# Mutating a nanobody against a DUF1841 family protein

The target was a DUF1841 family protein from Nitrospinota, possibly a single domain of it.

Target sequence: MDFDKESQQRILRVAADKNEGRPTEELDERIARVLELHPEFDSIWEEGDMASIPREINGMIVNPFVHTVLHVIIDRQLQVGDPDYIAAAHTRLTEQGMDSHEALHAIIAIYANLHFAGTRKSTQFDSLDYETQVNSLAYKTE

Starting nanobody, numbered sequentially along the chain: DVQLVESGGGLVQPGGSLRLSCAASESDFRFYNYAWYRQGPGEQRELVAVIFPFFSPTYADSVKGRFTISRDNAKNMVYLLMSNLRPEDTAVYYCNRFPDGPWGQGTQVTVSS

Backbone model:
């Protein structure tokens, strides 16, 4: 899934159909699960294209569209087990006592930083740095 | 060469408040994630809070509702506002460029009557 208009329209459609039963397509089901993690976005999806604009939620500036795409990317990495260190890190964080959703946000933040740094600098995603940073994640450290 | 310098620690009574500061010496500050960890006597260093450029902050369950992490991108500062402090909050508090470092030197917070 990408940060383009097609992905935005797909998220808006899944949000609009939220109460019409579970989606049949794998990607749409993944989007639906991610939307359930952030009910504070529910009313924002009703705004259509304006849902992709950063706004203040609970005192923080958040882009709901970007946030949702990042969740979908990491949810897929976990489900597929590729890269394998993503599932290992999520398990490590939760076994150390971190809330599962907050552990996802920690991983997402690393991915987002690397993705947008690559976009700003017109460079490819640095997979080695992704692995290094994810392997450094710890809720408790020595 | 990135340096993080914590300040604002001290002795405070239970129920009191302190604000910790972390000055970061780097040009791309606004794009990085920063965290506060703490280490109590005889304990592992544990995560307290993380602030992201794009997401709501994350907090340890033990500090939710009492602590607030914030940042000032113009000053390259990260803050931790600690309210309703308890004796179990006594620790050395460390600023970290999340997740792999560097770390600051730490600042001592002591909550005692």

All structures and binding outcomes here were computed, and none was tested by experiment.

## Y32N

The CDR1 mutation Y32N was predicted to improve binding. The nanobody's Tyr32 had only grazed target Asn113, whereas Asn32 formed a hydrogen bond with it. A short amide probably suited this polar helix residue better than a bulky ring did. The variant became the current lead.

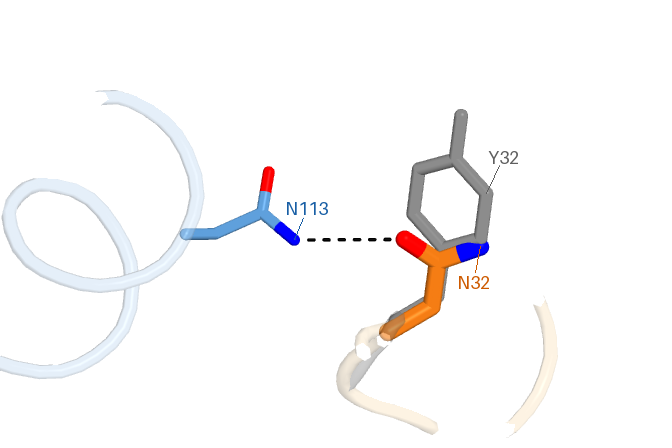
Y32N beside target Asn113, with the old side chain in gray, the new one in orange and the target in blue. Only one of the repeated predictions is pictured each time, with dashes for its possible hydrogen bonds; the text counts only contacts that most of the models share.

## F31Q and T58N

Computed binding went down sharply with F31Q in CDR1 and T58N in CDR2, and neither was kept. Like Phe31, Gln31 lay against target Arg120 and made a backbone hydrogen bond to target Asn113. Asn58 stayed against target Glu102 and added a hydrogen bond to its backbone. These contacts did not explain the drop, and neither mutation could be blamed alone.

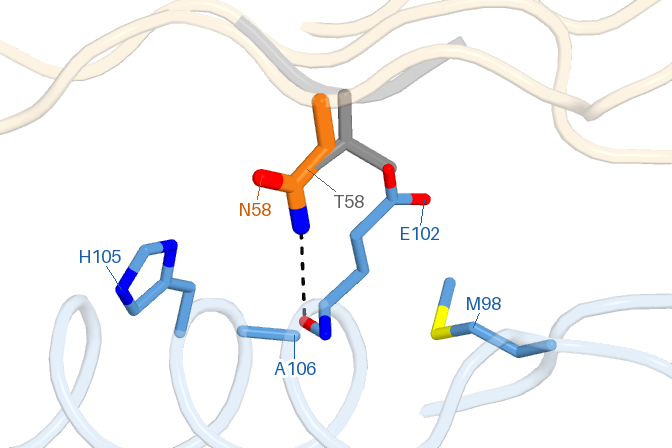
T58N with target Met98, Glu102, His105 and Ala106.

## F98L

F98L, in CDR3, was expected to reduce affinity greatly. Phe98 had rested on target Ala106 and Leu137, but the leucine variant could not be placed reliably on the target. Since leucine is also hydrophobic, the ring's size or flat shape probably mattered. Phe98 stayed.

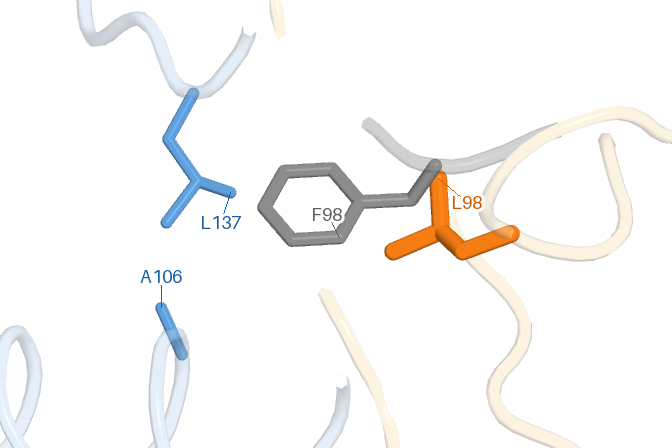
F98L with target Ala106 and Leu137.

## F55Y and F98N

Combining F55Y in CDR2 with F98N gave far lower predicted affinity, and the pair was discarded. In the current lead, Phe55 sat among target His67, Leu70, Ile108 and Ala109. Both mutations brought polar groups to largely nonpolar surfaces, where shedding water may have been costly. The variant yielded no dependable model of the complex with which to check this.

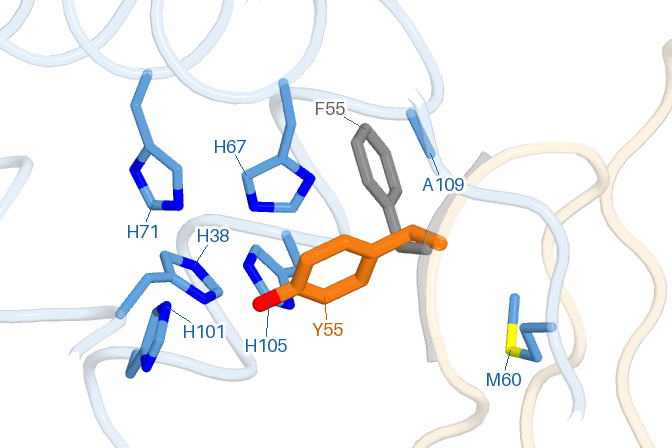
F55Y, overlaid on the current lead's pose, with target His38, Met60, His67, His71, His101, His105 and Ala109.

## P99Q

The CDR3 variant P99Q was predicted to bind much more weakly. Pro99 had fitted against target Ile110, Gln133 and Leu137, while Gln99 met only Ser136. New hydrogen bonds appeared elsewhere, but the losses included the salt bridge from nanobody Lys64 to target Glu102. A flexible, polar side chain seemed a poor substitute for a compact ring on this partly hydrophobic patch, and proline was retained.

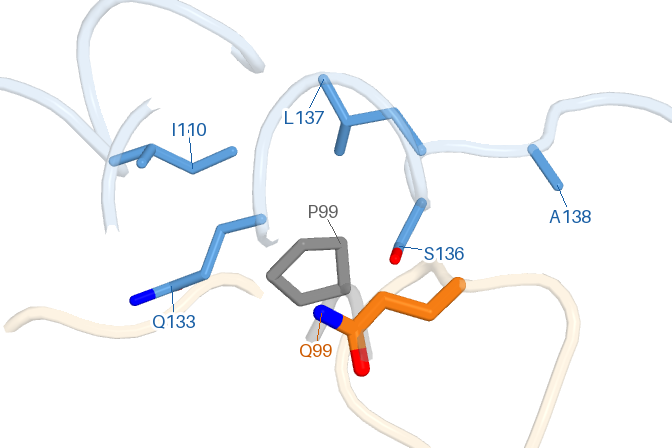
P99Q with target Ile110, Gln133, Ser136, Leu137 and Ala138.

## P99L

P99L was predicted to impair binding, though less severely than P99Q, and was also dropped. Leu99 held on to target Gln133 and Leu137 and reached Ser136, but lost Ile110. The nanobody shifted, and its Phe31 moved from target Arg120 to Asn113 and Phe116. Leucine apparently supplied some of proline's nonpolar contact without its shape or backbone constraint.

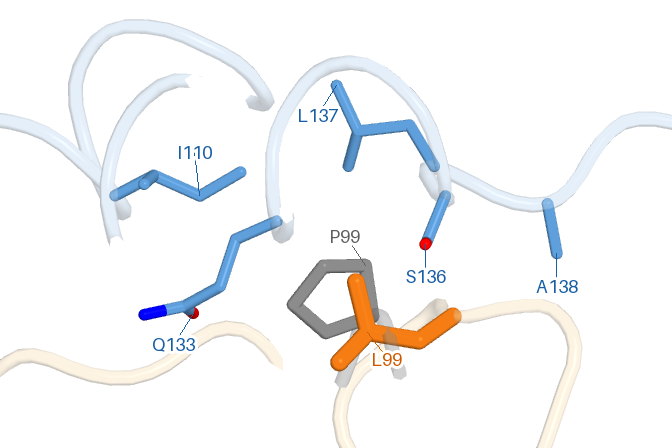
P99L with target Ile110, Gln133, Ser136, Leu137 and Ala138.

## F31T and F55T

With F31T and F55T together, computed binding fell steeply. Thr31 preserved the contacts of Phe31 and added a hydrogen bond to target Arg120. Thr55, however, touched only target His67, giving up Leu70, Ile108 and Ala109, and nanobody Asn32 lost its hydrogen bond to target Asn113. Reduced hydrophobic contact was a plausible cause, although neither mutation was tested alone. Both phenylalanines remained.

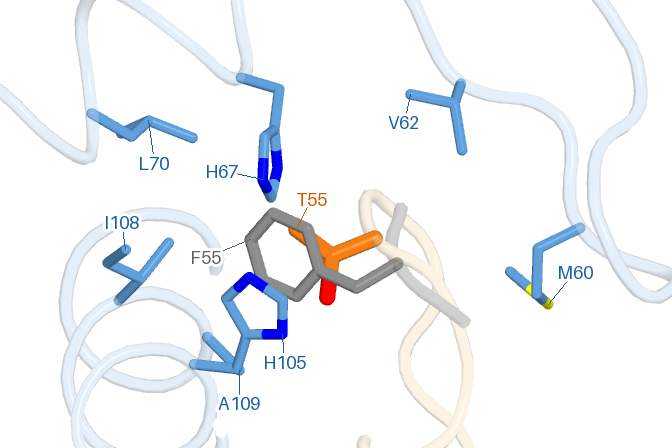
F55T with target Met60, Val62, His67, Leu70, His105, Ile108 and Ala109.

## N32Y and F54Q

Predicted affinity was much lower for N32Y paired with the CDR2 mutation F54Q, so the current lead stood. No trustworthy binding arrangement emerged. N32Y undid the earlier gain, removing the amide that bonded to target Asn113, while F54Q removed a ring that had leaned on target Phe116. Both losses may have contributed.

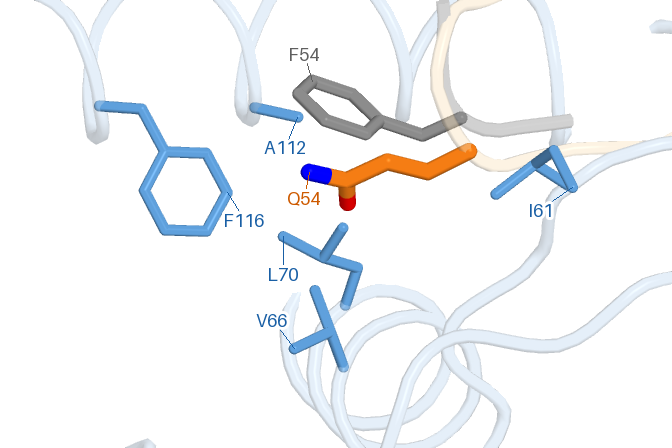
F54Q with target Ile61, Val66, Leu70, Ala112 and Phe116.

## F52Y and T58S

The CDR2 mutations F52Y and T58S were expected to enhance affinity, and both joined Y32N in the current lead. Tyr52 covered target His105, Ala106 and Ala109, as Phe52 had, and Ser58 took the place of Thr58 against target Glu102. Nearby, nanobody Phe54 drew away from target Phe116, and nanobody Phe55 from target Leu70. Both mutations were conservative, preserving a ring at one site and a small hydroxyl side chain at the other. The contacts did not reveal why the pair helped or which member was responsible.

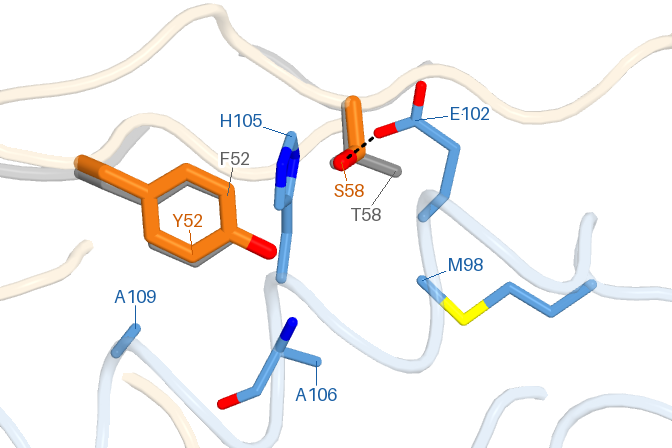
F52Y and T58S with target Met98, Glu102, His105, Ala106 and Ala109.

## Y52L and S58D

At the same positions, Y52L and S58D were predicted to impair binding severely and were rejected. The modelled complex was too uncertain to interpret. Leucine removed the ring that had covered target His105, Ala106 and Ala109, and aspartate put a negative charge at the position facing target Glu102. Poorer packing, repulsion or both could have been responsible.

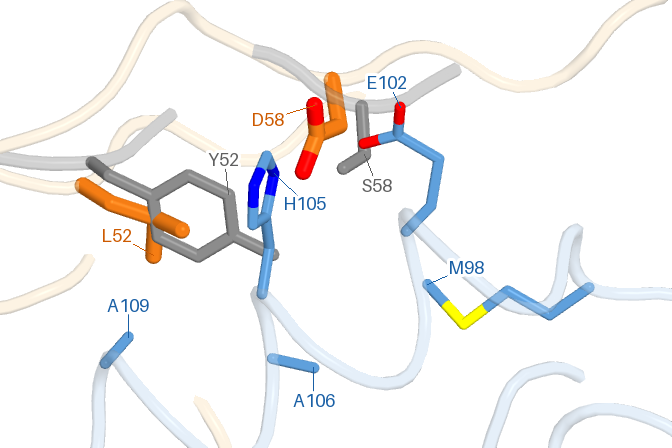
Y52L and S58D with target Met98, Glu102, His105, Ala106 and Ala109.

## F54P

F54P sent computed binding far down and was not kept. Phe54 only brushed target Ile61 and Val62 in the current lead, so lost contact hardly explained why the variant had no reliable pose. Proline restricts the backbone and lacks an amide hydrogen, and it may have distorted the loop carrying nanobody Tyr52 and Phe55.

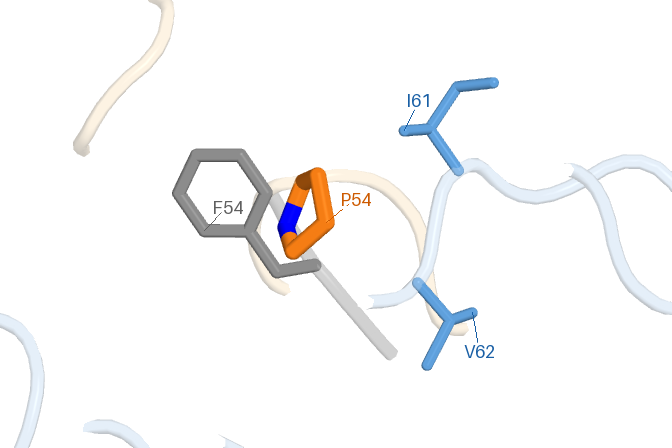
F54P, overlaid on the current lead's pose, with target Ile61 and Val62.

## P99T

A large fall in predicted affinity followed P99T, leaving the current lead unchanged. Like glutamine, threonine met target Ser136 in place of Ile110, Gln133 and Leu137. Nanobody Asp100 gained a backbone hydrogen bond with target Ser136, but Asn32 and Asn33 in CDR1 both lost hydrogen bonds. Every replacement for Pro99 had forfeited target Ile110, and the two that also forfeited Leu137 fared worst, suggesting that these nonpolar contacts mattered.

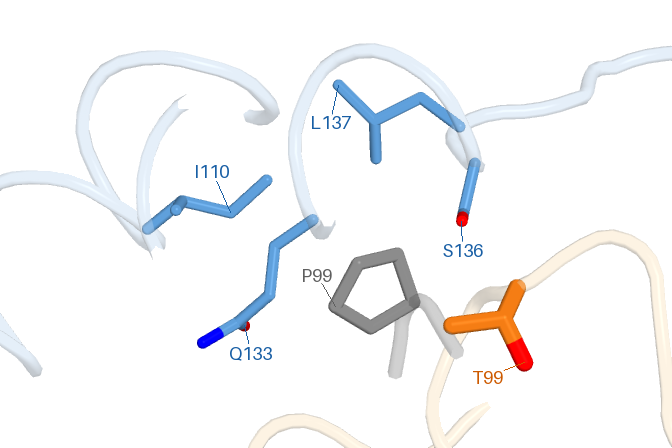
P99T with target Ile110, Gln133, Ser136 and Leu137.

## N33V and Y52W

The variant carrying N33V in CDR1 and Y52W was predicted to bind far more weakly and was set aside. Its position on the target was uncertain. Asn33 had formed a hydrogen bond to the backbone of target Ala109, which a valine side chain cannot do. Tryptophan may also have been too large for the spot Tyr52 occupied on the same helix, but the two effects could not be separated.

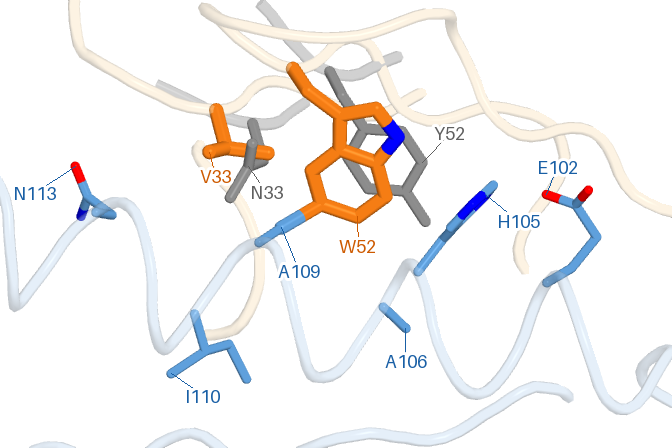
Y52W and N33V with target Glu102, His105, Ala106, Ala109, Ile110 and Asn113.

## D100A

Computed binding went up with the CDR3 mutation D100A, which was carried into the current lead. Asp100 had sat near target Asp129, bringing two negative charges together. Ala100 only skimmed target Gln133 and Ser136, so the gain probably came from relieving that repulsion. Nanobody Pro99 also settled against target Ser136. The improvement came despite the loss of the Asn33 hydrogen bond and of the contact between nanobody Pro57 and target Met60.

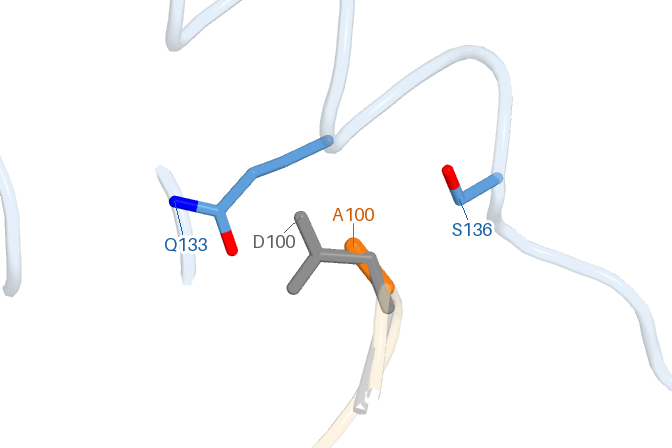
D100A with target Gln133 and Ser136.

## S58K

S58K was expected to reduce affinity, so serine stayed. Ser58 had simply rested against target Glu102, whereas Lys58 also formed a salt bridge with it and reached target Met98. Elsewhere, nanobody Asp28 paired with target Arg120, and nanobody Tyr52 lost contact with target His105. The contacts gave no clear explanation, though the cost of immobilizing and desolvating a lysine may have outweighed the new charge pairs.

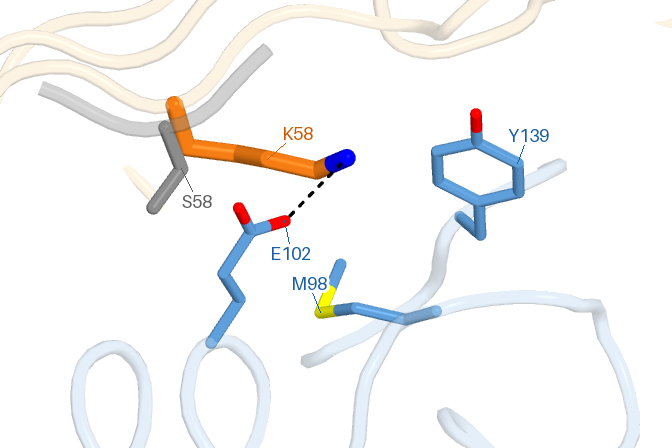
S58K with target Met98, Glu102 and Tyr139.

## A100V

A100V left predicted affinity essentially unchanged, and alanine was retained. Val100 made fuller contact with target Gln133 than Ala100 had, to no evident benefit. This fitted the idea that removing the negative charge mattered more here than adding nonpolar surface.

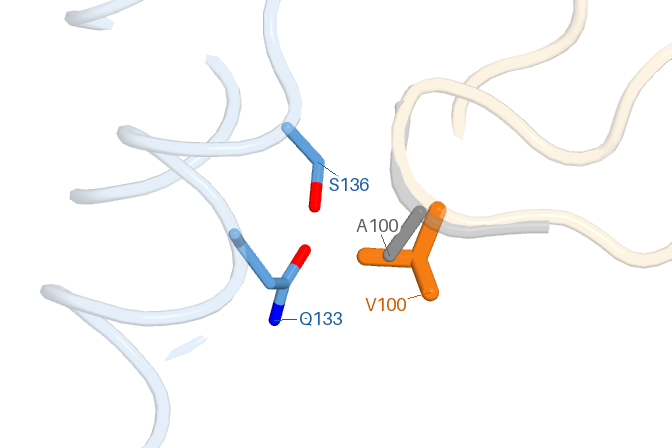
A100V with target Gln133 and Ser136.

## The final design: Y32N, F52Y, T58S and D100A

The best design carried these four mutations. It was predicted to bind far more tightly than the starting nanobody, through a confidently modelled interface.

Final sequence: DVQLVESGGGLVQPGGSLRLSCAASESDFRFNNYAWYRQGPGEQRELVAVIYPFFSPSYADSVKGRFTISRDNAKNMVYLLMSNLRPEDTAVYYCNRFPAGPWGQGTQVTVSS

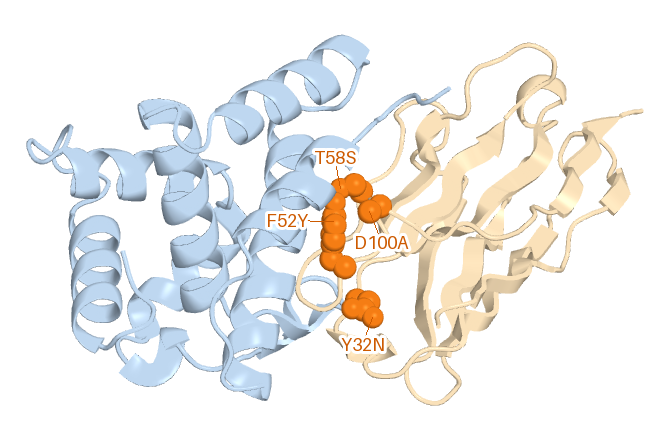
The final complex, with the target in pale blue, the nanobody in pale orange and the mutated side chains as orange spheres.

## What the predictions favored

The predictions favored aromatic rings along the target helix bearing His105, Ala106 and Ala109. Nanobody Tyr52 covered those residues and, in the final model, hydrogen-bonded to the backbone of Ala106. Nanobody Phe55 extended the contact to target His67 and Ile108, and Phe98 to target Leu137, while Pro99 fitted against target Ile110. Single mutations supported Phe98 and Pro99 directly, whereas the evidence for positions 52 and 55 came from pairs.

Around this core, the preferred nanobody had Phe31 against target Arg120, a short amide at position 32 for target Asn113, a small neutral residue at 58 beside target Glu102, and an uncharged alanine or valine at 100. Its framework, which was never varied, contributed hydrogen bonds from Tyr37, Arg45 and Leu47 to the target backbone at Ala138, Thr141 and Tyr139, respectively, and a salt bridge from Lys64 to target Glu102.

The predictions argued against a negative charge near target Asp129, and against proline at nanobody position 54, lysine at 58, leucine at 98 and every tested replacement of Pro99. They also disfavored trading the interface's rings for smaller or polar side chains, even when new hydrogen bonds appeared.